# Tuning a nanobody against a DUF7674 family protein

The surface this nanobody covers is a helical face of a DUF7674 family protein from Sphingobacterium, where a small nonpolar patch lies among polar and charged side chains. All structures and binding changes here are computed, and none is confirmed by measurement.

Target sequence: MKEEFLDEDYRDSITFQMGRFKRFIQQAIAKNDLNAFDVMVDFLTKNLPLVDKRVQNAVYLSFLGKLDFSENPDLKKRLGQHLGEAYTDIENYNNSPRNNRGTE

Starting binder: QVQLVESGGGLVQAGGSLRLSCAASGFTSNNYDAYWYRQAPGKEREWVAAIKSDGGTTEYADSVKGRFTISRDNAKNTVYLQMNSLKPEDTAVYYCYVTRSRGYWGQGTQVTVSA

The two are predicted to dock like this:
Amino acid sequence: MKEEFLDEDYRDSITFQMGRFKRFIQQAIAKNDLNAFDVMVDFLTKNLPLVDKRVQNAVYLSFLGKLDFSENPDLKKRLGQHLGEAYTDIENYNNSPRNNRGTE
Amino acid sequence: QVQLVESGGGLVQAGGSLRLSCAASGFTSNNYDAYWYRQAPGKEREWVAAIKSDGGTTEYADSVKGRFTISRDNAKNTVYLQMNSLKPEDTAVYYCYVTRSRGYWGQGTQVTVSA
């Protein structure tokens, strides 16, 4: 268990910032705001390699994998190779009958 | 097994040039994106430049635009960083990072720019 996630004040700040960022990007997807979406892709692509794997997995599962592209599916293509494969892997896992955990 | 071997670092005077190389082995194709990062003493590692697997799309941090050029030679499976007009603030360990579905780091090469 990560020390940062056990610290209630620190955890609340990180969770709040991730939630605000996800909401902003989800709105950008709904409006087909290419600039905002591309800024998000660029930020993740450059910064995810710099954090440890536990943080990477949290961002993949709690942010990237929770994005809903149904209103503009072509935006998935703009994730690029690495993030796009990560999103697809999460999507396939969630849609498997034995592993369906989309109850959130 | 994937291996990244960086070379070309060293000591150079301000205004000078260096060319870094990152030789990638163990990939069965050239279908990977490549990046240079750097870490100055006492600072966090930062992104410097990127080149996508399509070979034509490049991107640079604002601090190096116009001075640094990333390129790749797919026949040699090698990624380059040409660094011109070097400044003391460019002093850092430079790291190659490549990714397809999984990411791999090189061990870094030291660049030191003296005033």

Numbering is sequential along each chain and follows no antibody scheme. Initially, the binder's framework residues Y37, R45, W47 and W105 cover target K46, P49 and L50, with further contacts from the three binding loops, CDR1 to CDR3. Each trial mutates the incumbent, the best design so far.

## 1. Y32→R + E59→P

Would Y32→R + E59→P change how the nanobody binds? Yes, it is predicted to bind more weakly. Y32 in CDR1 has no steady contact, while E59 in CDR2 forms a salt bridge with target K46 near the like-charged D42. Proline cannot keep that bridge and may strain the backbone, but the variant cannot be placed reliably, leaving the cause uncertain.

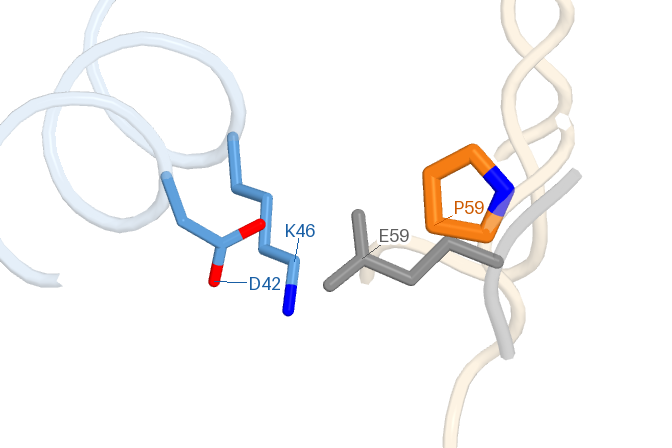
E59→P beside target D42 and K46, with the old side chain gray, the new one orange and target residues blue. Here and below, any dashes link polar atoms that lie close in one sampled model; a bond that most other predictions lack is treated as absent in the text.

## 2. Y97→V + T99→N

If we make Y97→V + T99→N, do we lose affinity? Yes, predicted affinity falls. In the incumbent's CDR3, Y97 rests against target P49 and T99 hydrogen-bonds to target H82. The variant's binding position is unclear, and either mutation could be responsible.

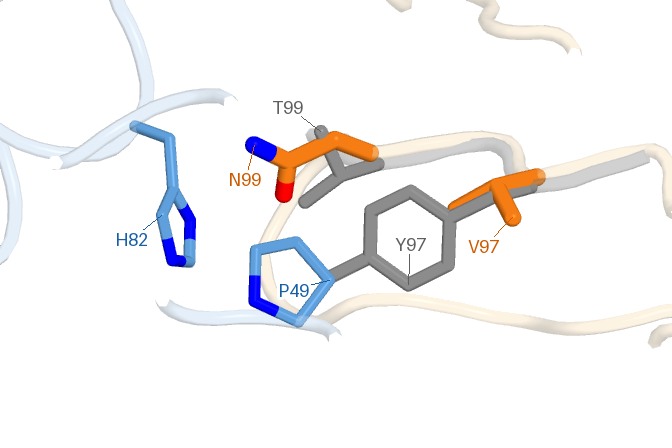
Y97→V + T99→N laid onto the earlier pose, near target P49 and H82.

## 3. Y35→S + Y97→L

Does Y35→S + Y97→L enhance binding? No, it reduces modelled binding. The binder gives up two rings, Y35 in CDR1 against target T45 and Y97 against target P49. Smaller side chains may cover this patch poorly, though no dependable complex emerges to show it.

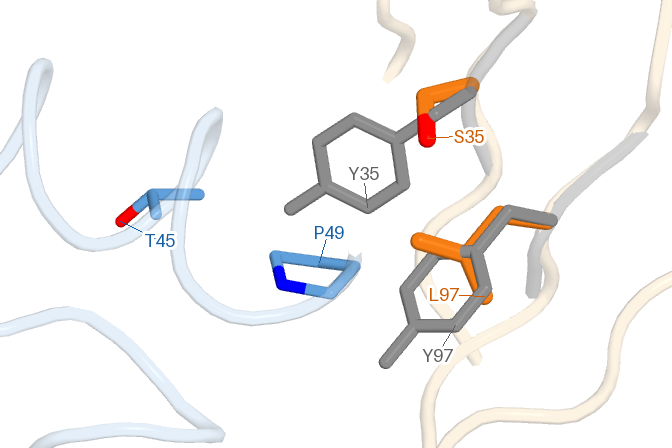
Y35→S + Y97→L laid onto the earlier pose, near target T45 and P49.

## 4. Y32→R + Y35→T

Does Y32→R + Y35→T give better affinity than the incumbent has? Yes, predicted affinity is better, and both mutations carry forward. Binder R32 only grazes target Q81, and T35 gives up the contact with target T45. Binder D33 now lies against Q81 with a backbone hydrogen bond, while T99 loses its hydrogen bond to target H82. The new hold on Q81 may outweigh these losses.

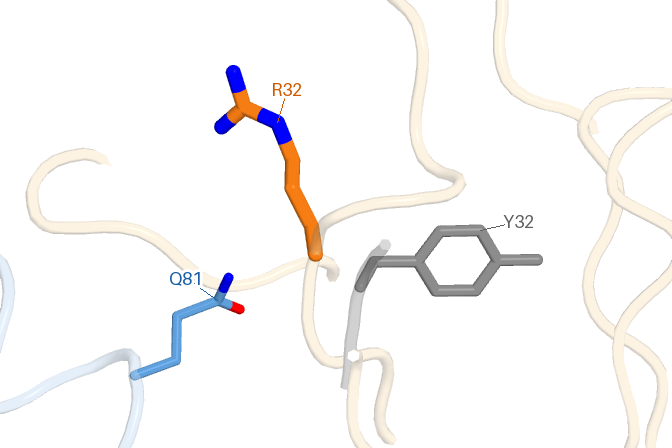
Y32→R beside target Q81.

## 5. Y97→D + S101→T

How does Y97→D + S101→T affect recognition of the target? Predicted recognition suffers greatly. In CDR3, Y97 covers target P49, whereas S101 just brushes target E85 and D89. The variant has no reliable placement, but burying a charge against proline is plausibly costly.

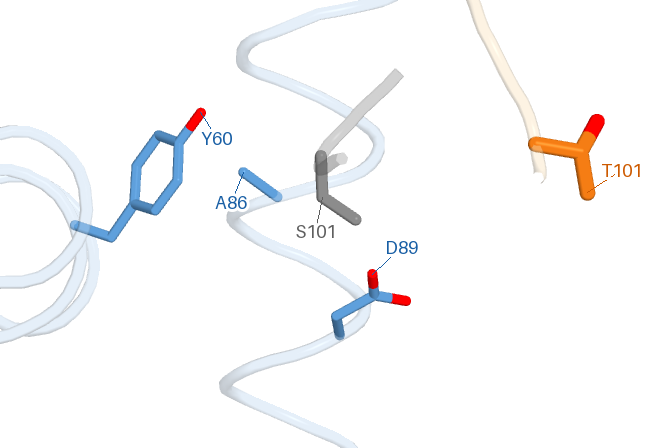
S101→T laid onto the earlier pose, near target Y60, A86 and D89.

## 6. D33→L

Would D33→L bind any differently from the incumbent? Yes, far more weakly in the prediction. D33 in CDR1 touches target Q81 and shares a backbone hydrogen bond with it; with leucine, no convincing complex forms. Aspartate may help shape the loop for that bond.

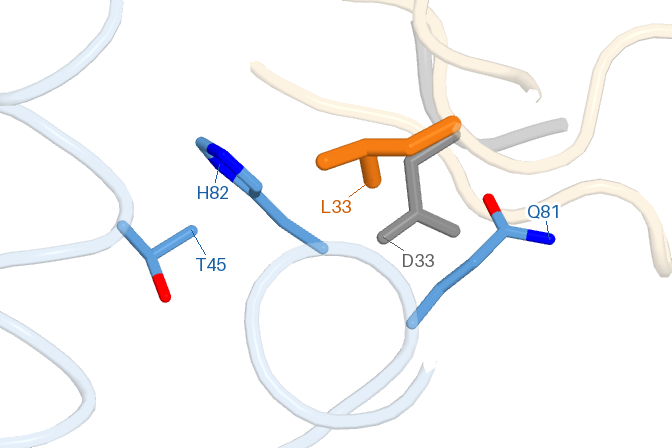
D33→L laid onto the earlier pose, near target T45, Q81 and H82.

## 7. A34→M

If we make A34→M, do we lose affinity? No, predicted affinity rises sharply, and this becomes the incumbent. Neither residue at this CDR1 position steadily touches the target, so direct contacts do not explain the gain. Methionine may fill space inside the nanobody and steady the loop.

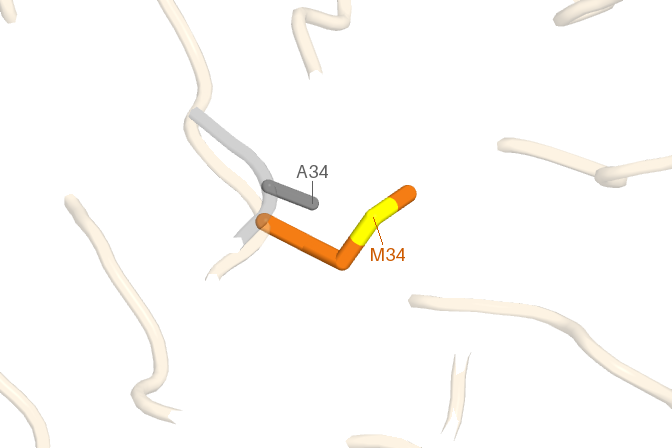
A34→M, with no target residue close enough to draw.

## 8. R32→K + T99→Y

Does R32→K + T99→Y enhance binding? Yes, it greatly enhances computed binding, and both mutations are kept. In the incumbent, R32 by now lies against target Q81 and pairs with E85, and lysine does the same. Where T99 touches only target H82, Y99 spans H82, E85 and A86 and adds a backbone hydrogen bond to Q81.

Binder S101 also gains a backbone hydrogen bond to E85, though N31 and S53 lose hydrogen bonds to Q81. The broad ring is a plausible contributor, but this trial cannot separate the two mutations.

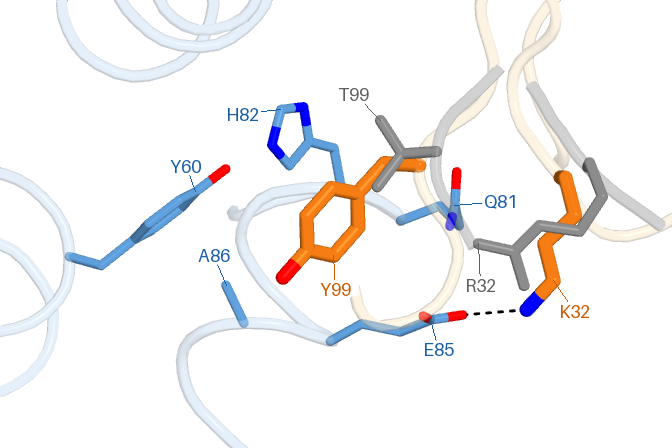
R32→K + T99→Y with target Y60, Q81, H82, E85 and A86.

## 9. Y99→S

Does Y99→S give the binder better affinity? No, predicted affinity is far poorer. Serine retains the contact with target H82 and the backbone bond to Q81, but misses E85 and A86, and binder S101 loses its bond to E85. This single mutation suggests that tyrosine's reach across the helix matters.

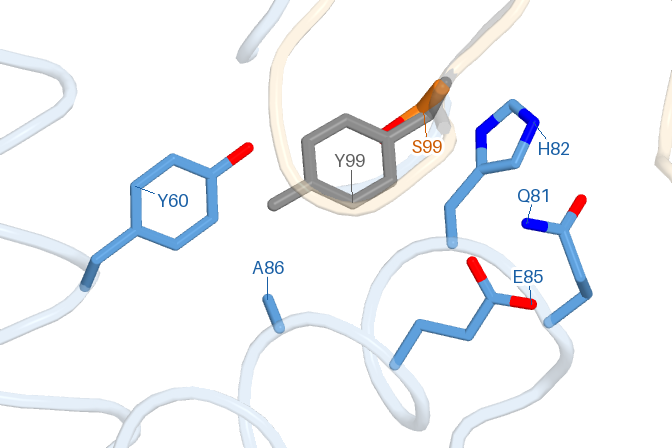
Y99→S with target Y60, Q81, H82, E85 and A86.

## 10. D33→N

What does D33→N do to recognition? Modelled recognition suffers badly. The binder sits differently, with N33 against target E71 and no longer bonded to Q81. Asparagine is nearly aspartate's size, so the charge or hydrogen-bonding pattern of the carboxylate probably matters.

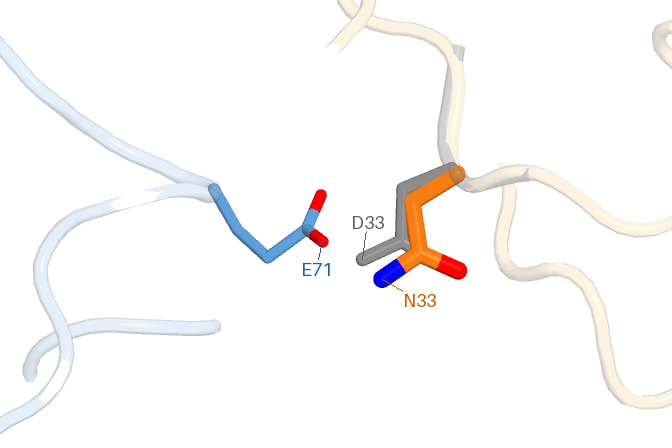
D33→N near target E71, with the old binder laid onto the new pose.

## 11. Y97→L

Would Y97→L alone alter binding? Yes, it is predicted to be far weaker. Leucine still touches target P49, but contacts elsewhere shift: binder K32, S53 and Y99 lose contacts with target Q81, N31 and D33 gain them, and Y99 hydrogen-bonds to target Y60. A flat ring against proline may seat the binder better than a branched chain does.

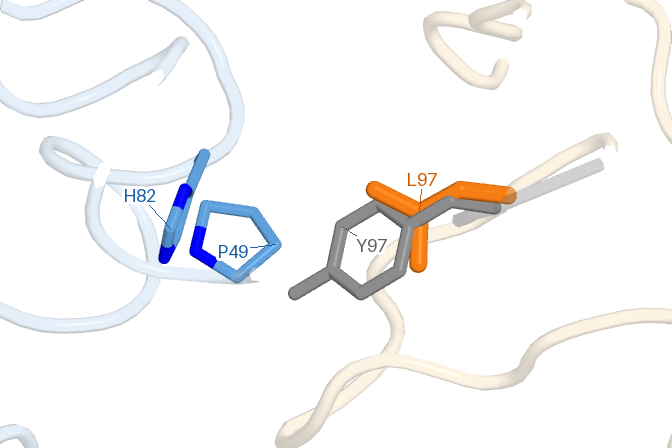
Y97→L beside target P49 and H82.

## 12. T57→S + Y99→T

If we make T57→S + Y99→T, do we lose affinity? Yes, computed affinity falls steeply. Position 57 in CDR2 makes no steady contact either way. T99 cannot reach target E85 and A86, and S101 loses its bond to E85. These losses probably dominate, despite a restored salt bridge from binder E59 to target K46.

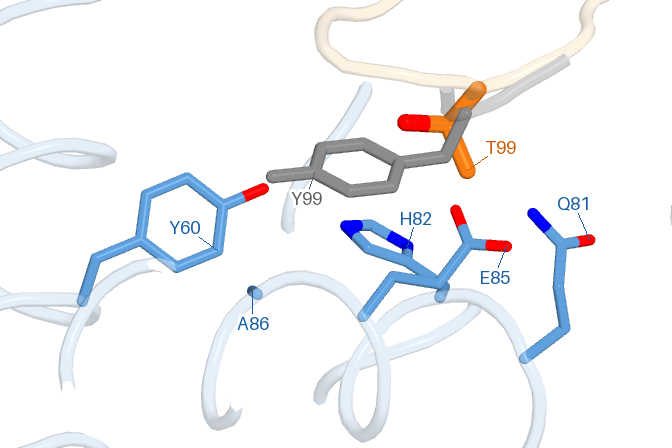
Y99→T with target Y60, Q81, H82, E85 and A86.

## 13. M34→S + Y99→A

Does M34→S + Y99→A enhance binding? No, it greatly reduces predicted binding. A99 keeps target Q81 and H82 but leaves E85 and A86. Binder S34, like methionine, has no steady target contact, yet may support the loop less well. Both mutations could contribute.

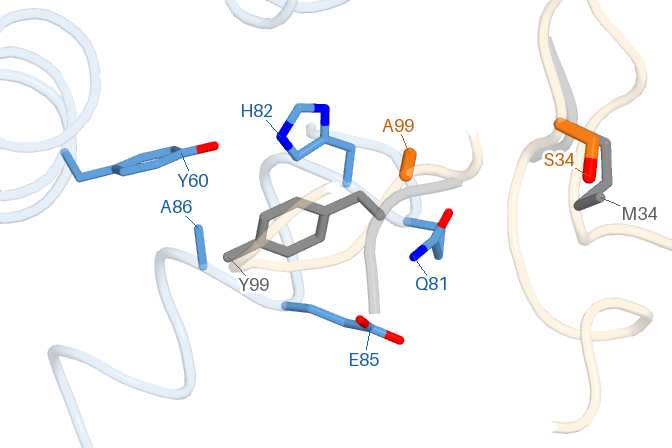
M34→S + Y99→A with target Y60, Q81, H82, E85 and A86.

## 14. E59→N

Does E59→N improve on the incumbent's affinity? No, predicted affinity is about equal, so E59 stays. In the incumbent, this glutamate lies near the like-charged target D42 without bridging to K46. Asparagine removes that repulsion but makes no steady contact, suggesting that the position contributes little here.

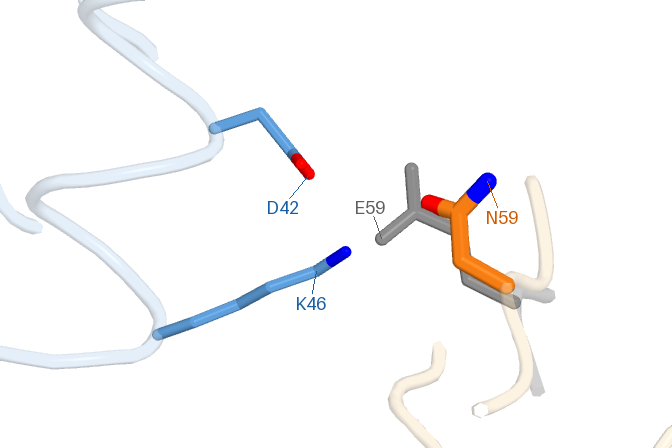
E59→N beside target D42 and K46.

## 15. Y99→L + R100→G

How does recognition respond to Y99→L + R100→G? It suffers severely in the prediction. L99 touches target Q81 and H82 but loses the backbone bond and the contacts with E85 and A86. Binder R100 only skims E85, though glycine may loosen CDR3, so leucine cannot take all the blame.

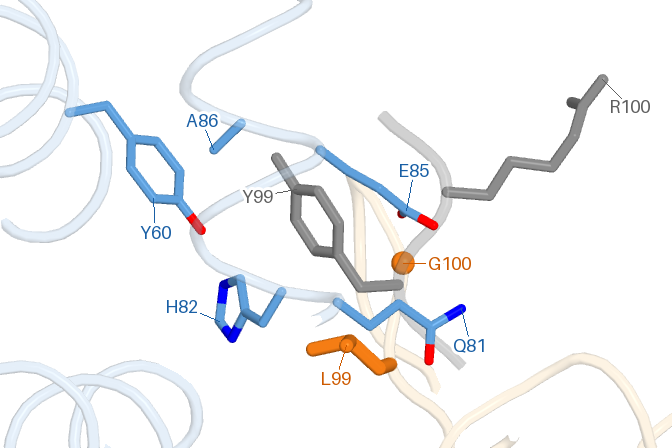
Y99→L + R100→G with target Y60, Q81, H82, E85 and A86.

## 16. K32→Y + S53→R

Would K32→Y + S53→R bind any differently? No, predicted binding is essentially the same, and the incumbent stays. Y32 and, in CDR2, R53 both maintain contact with target Q81. The salt bridge to target E85 disappears while binder E59 regains one with target K46, possibly compensating.

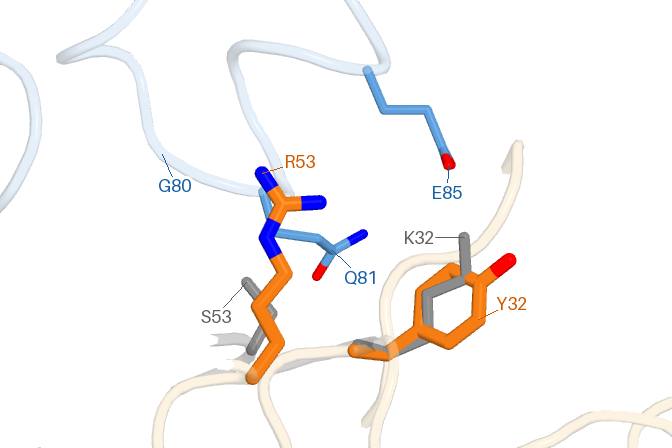
K32→Y + S53→R beside target G80, Q81 and E85.

## 17. D33→Y + E59→N

If we make D33→Y + E59→N, do we lose affinity? Yes, predicted affinity drops sharply. The binder relocates: position 33 leaves target Q81 for A30 and E71, and N59 hydrogen-bonds to the backbone of target K31. Since E59→N alone changes little, D33→Y is the likely cause.

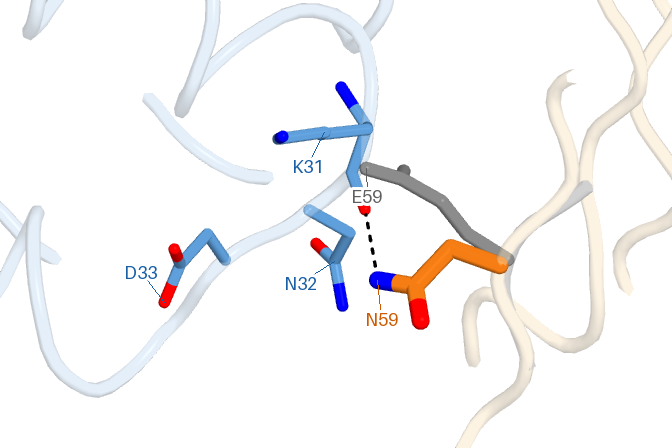
E59→N near target K31, N32 and D33, with the old binder laid onto the new pose.

## What this target wants from a binder

The best design comes from trial 8. It carries Y32→K + A34→M + Y35→T + T99→Y and is predicted to bind far better than the start, with a confidently modelled interface.

Final binder: QVQLVESGGGLVQAGGSLRLSCAASGFTSNNKDMTWYRQAPGKEREWVAAIKSDGGTTEYADSVKGRFTISRDNAKNTVYLQMNSLKPEDTAVYYCYVYRSRGYWGQGTQVTVSA

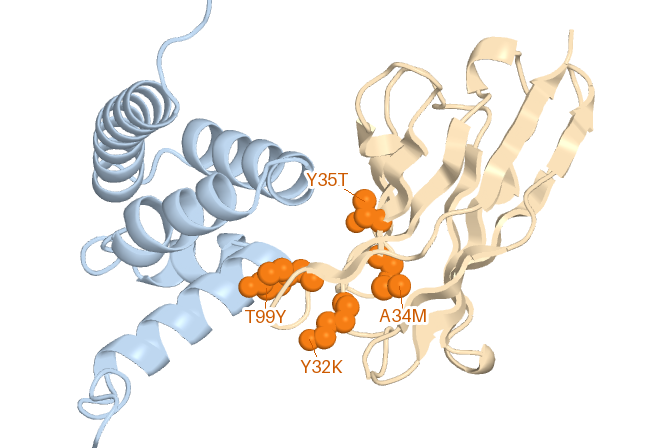
The final complex, with the target pale blue, the binder pale orange and side chains that differ from the start as orange spheres.

The predictions favor a binder that holds two patches. Around target K46, P49 and L50, they favor broad side chains: the binder's Y97 on the proline, alongside Y37, R45, W47 and W105, which these trials never vary. Along target Q81, H82, E85 and A86, they favor tyrosine at binder position 99 and aspartate at 33, with methionine at 34 apparently helping indirectly.

Binder positions 32, 53 and 59 look more tolerant. The changes to avoid, according to the predictions, are swapping either tyrosine at 97 or 99 for a smaller side chain and replacing D33, even with asparagine.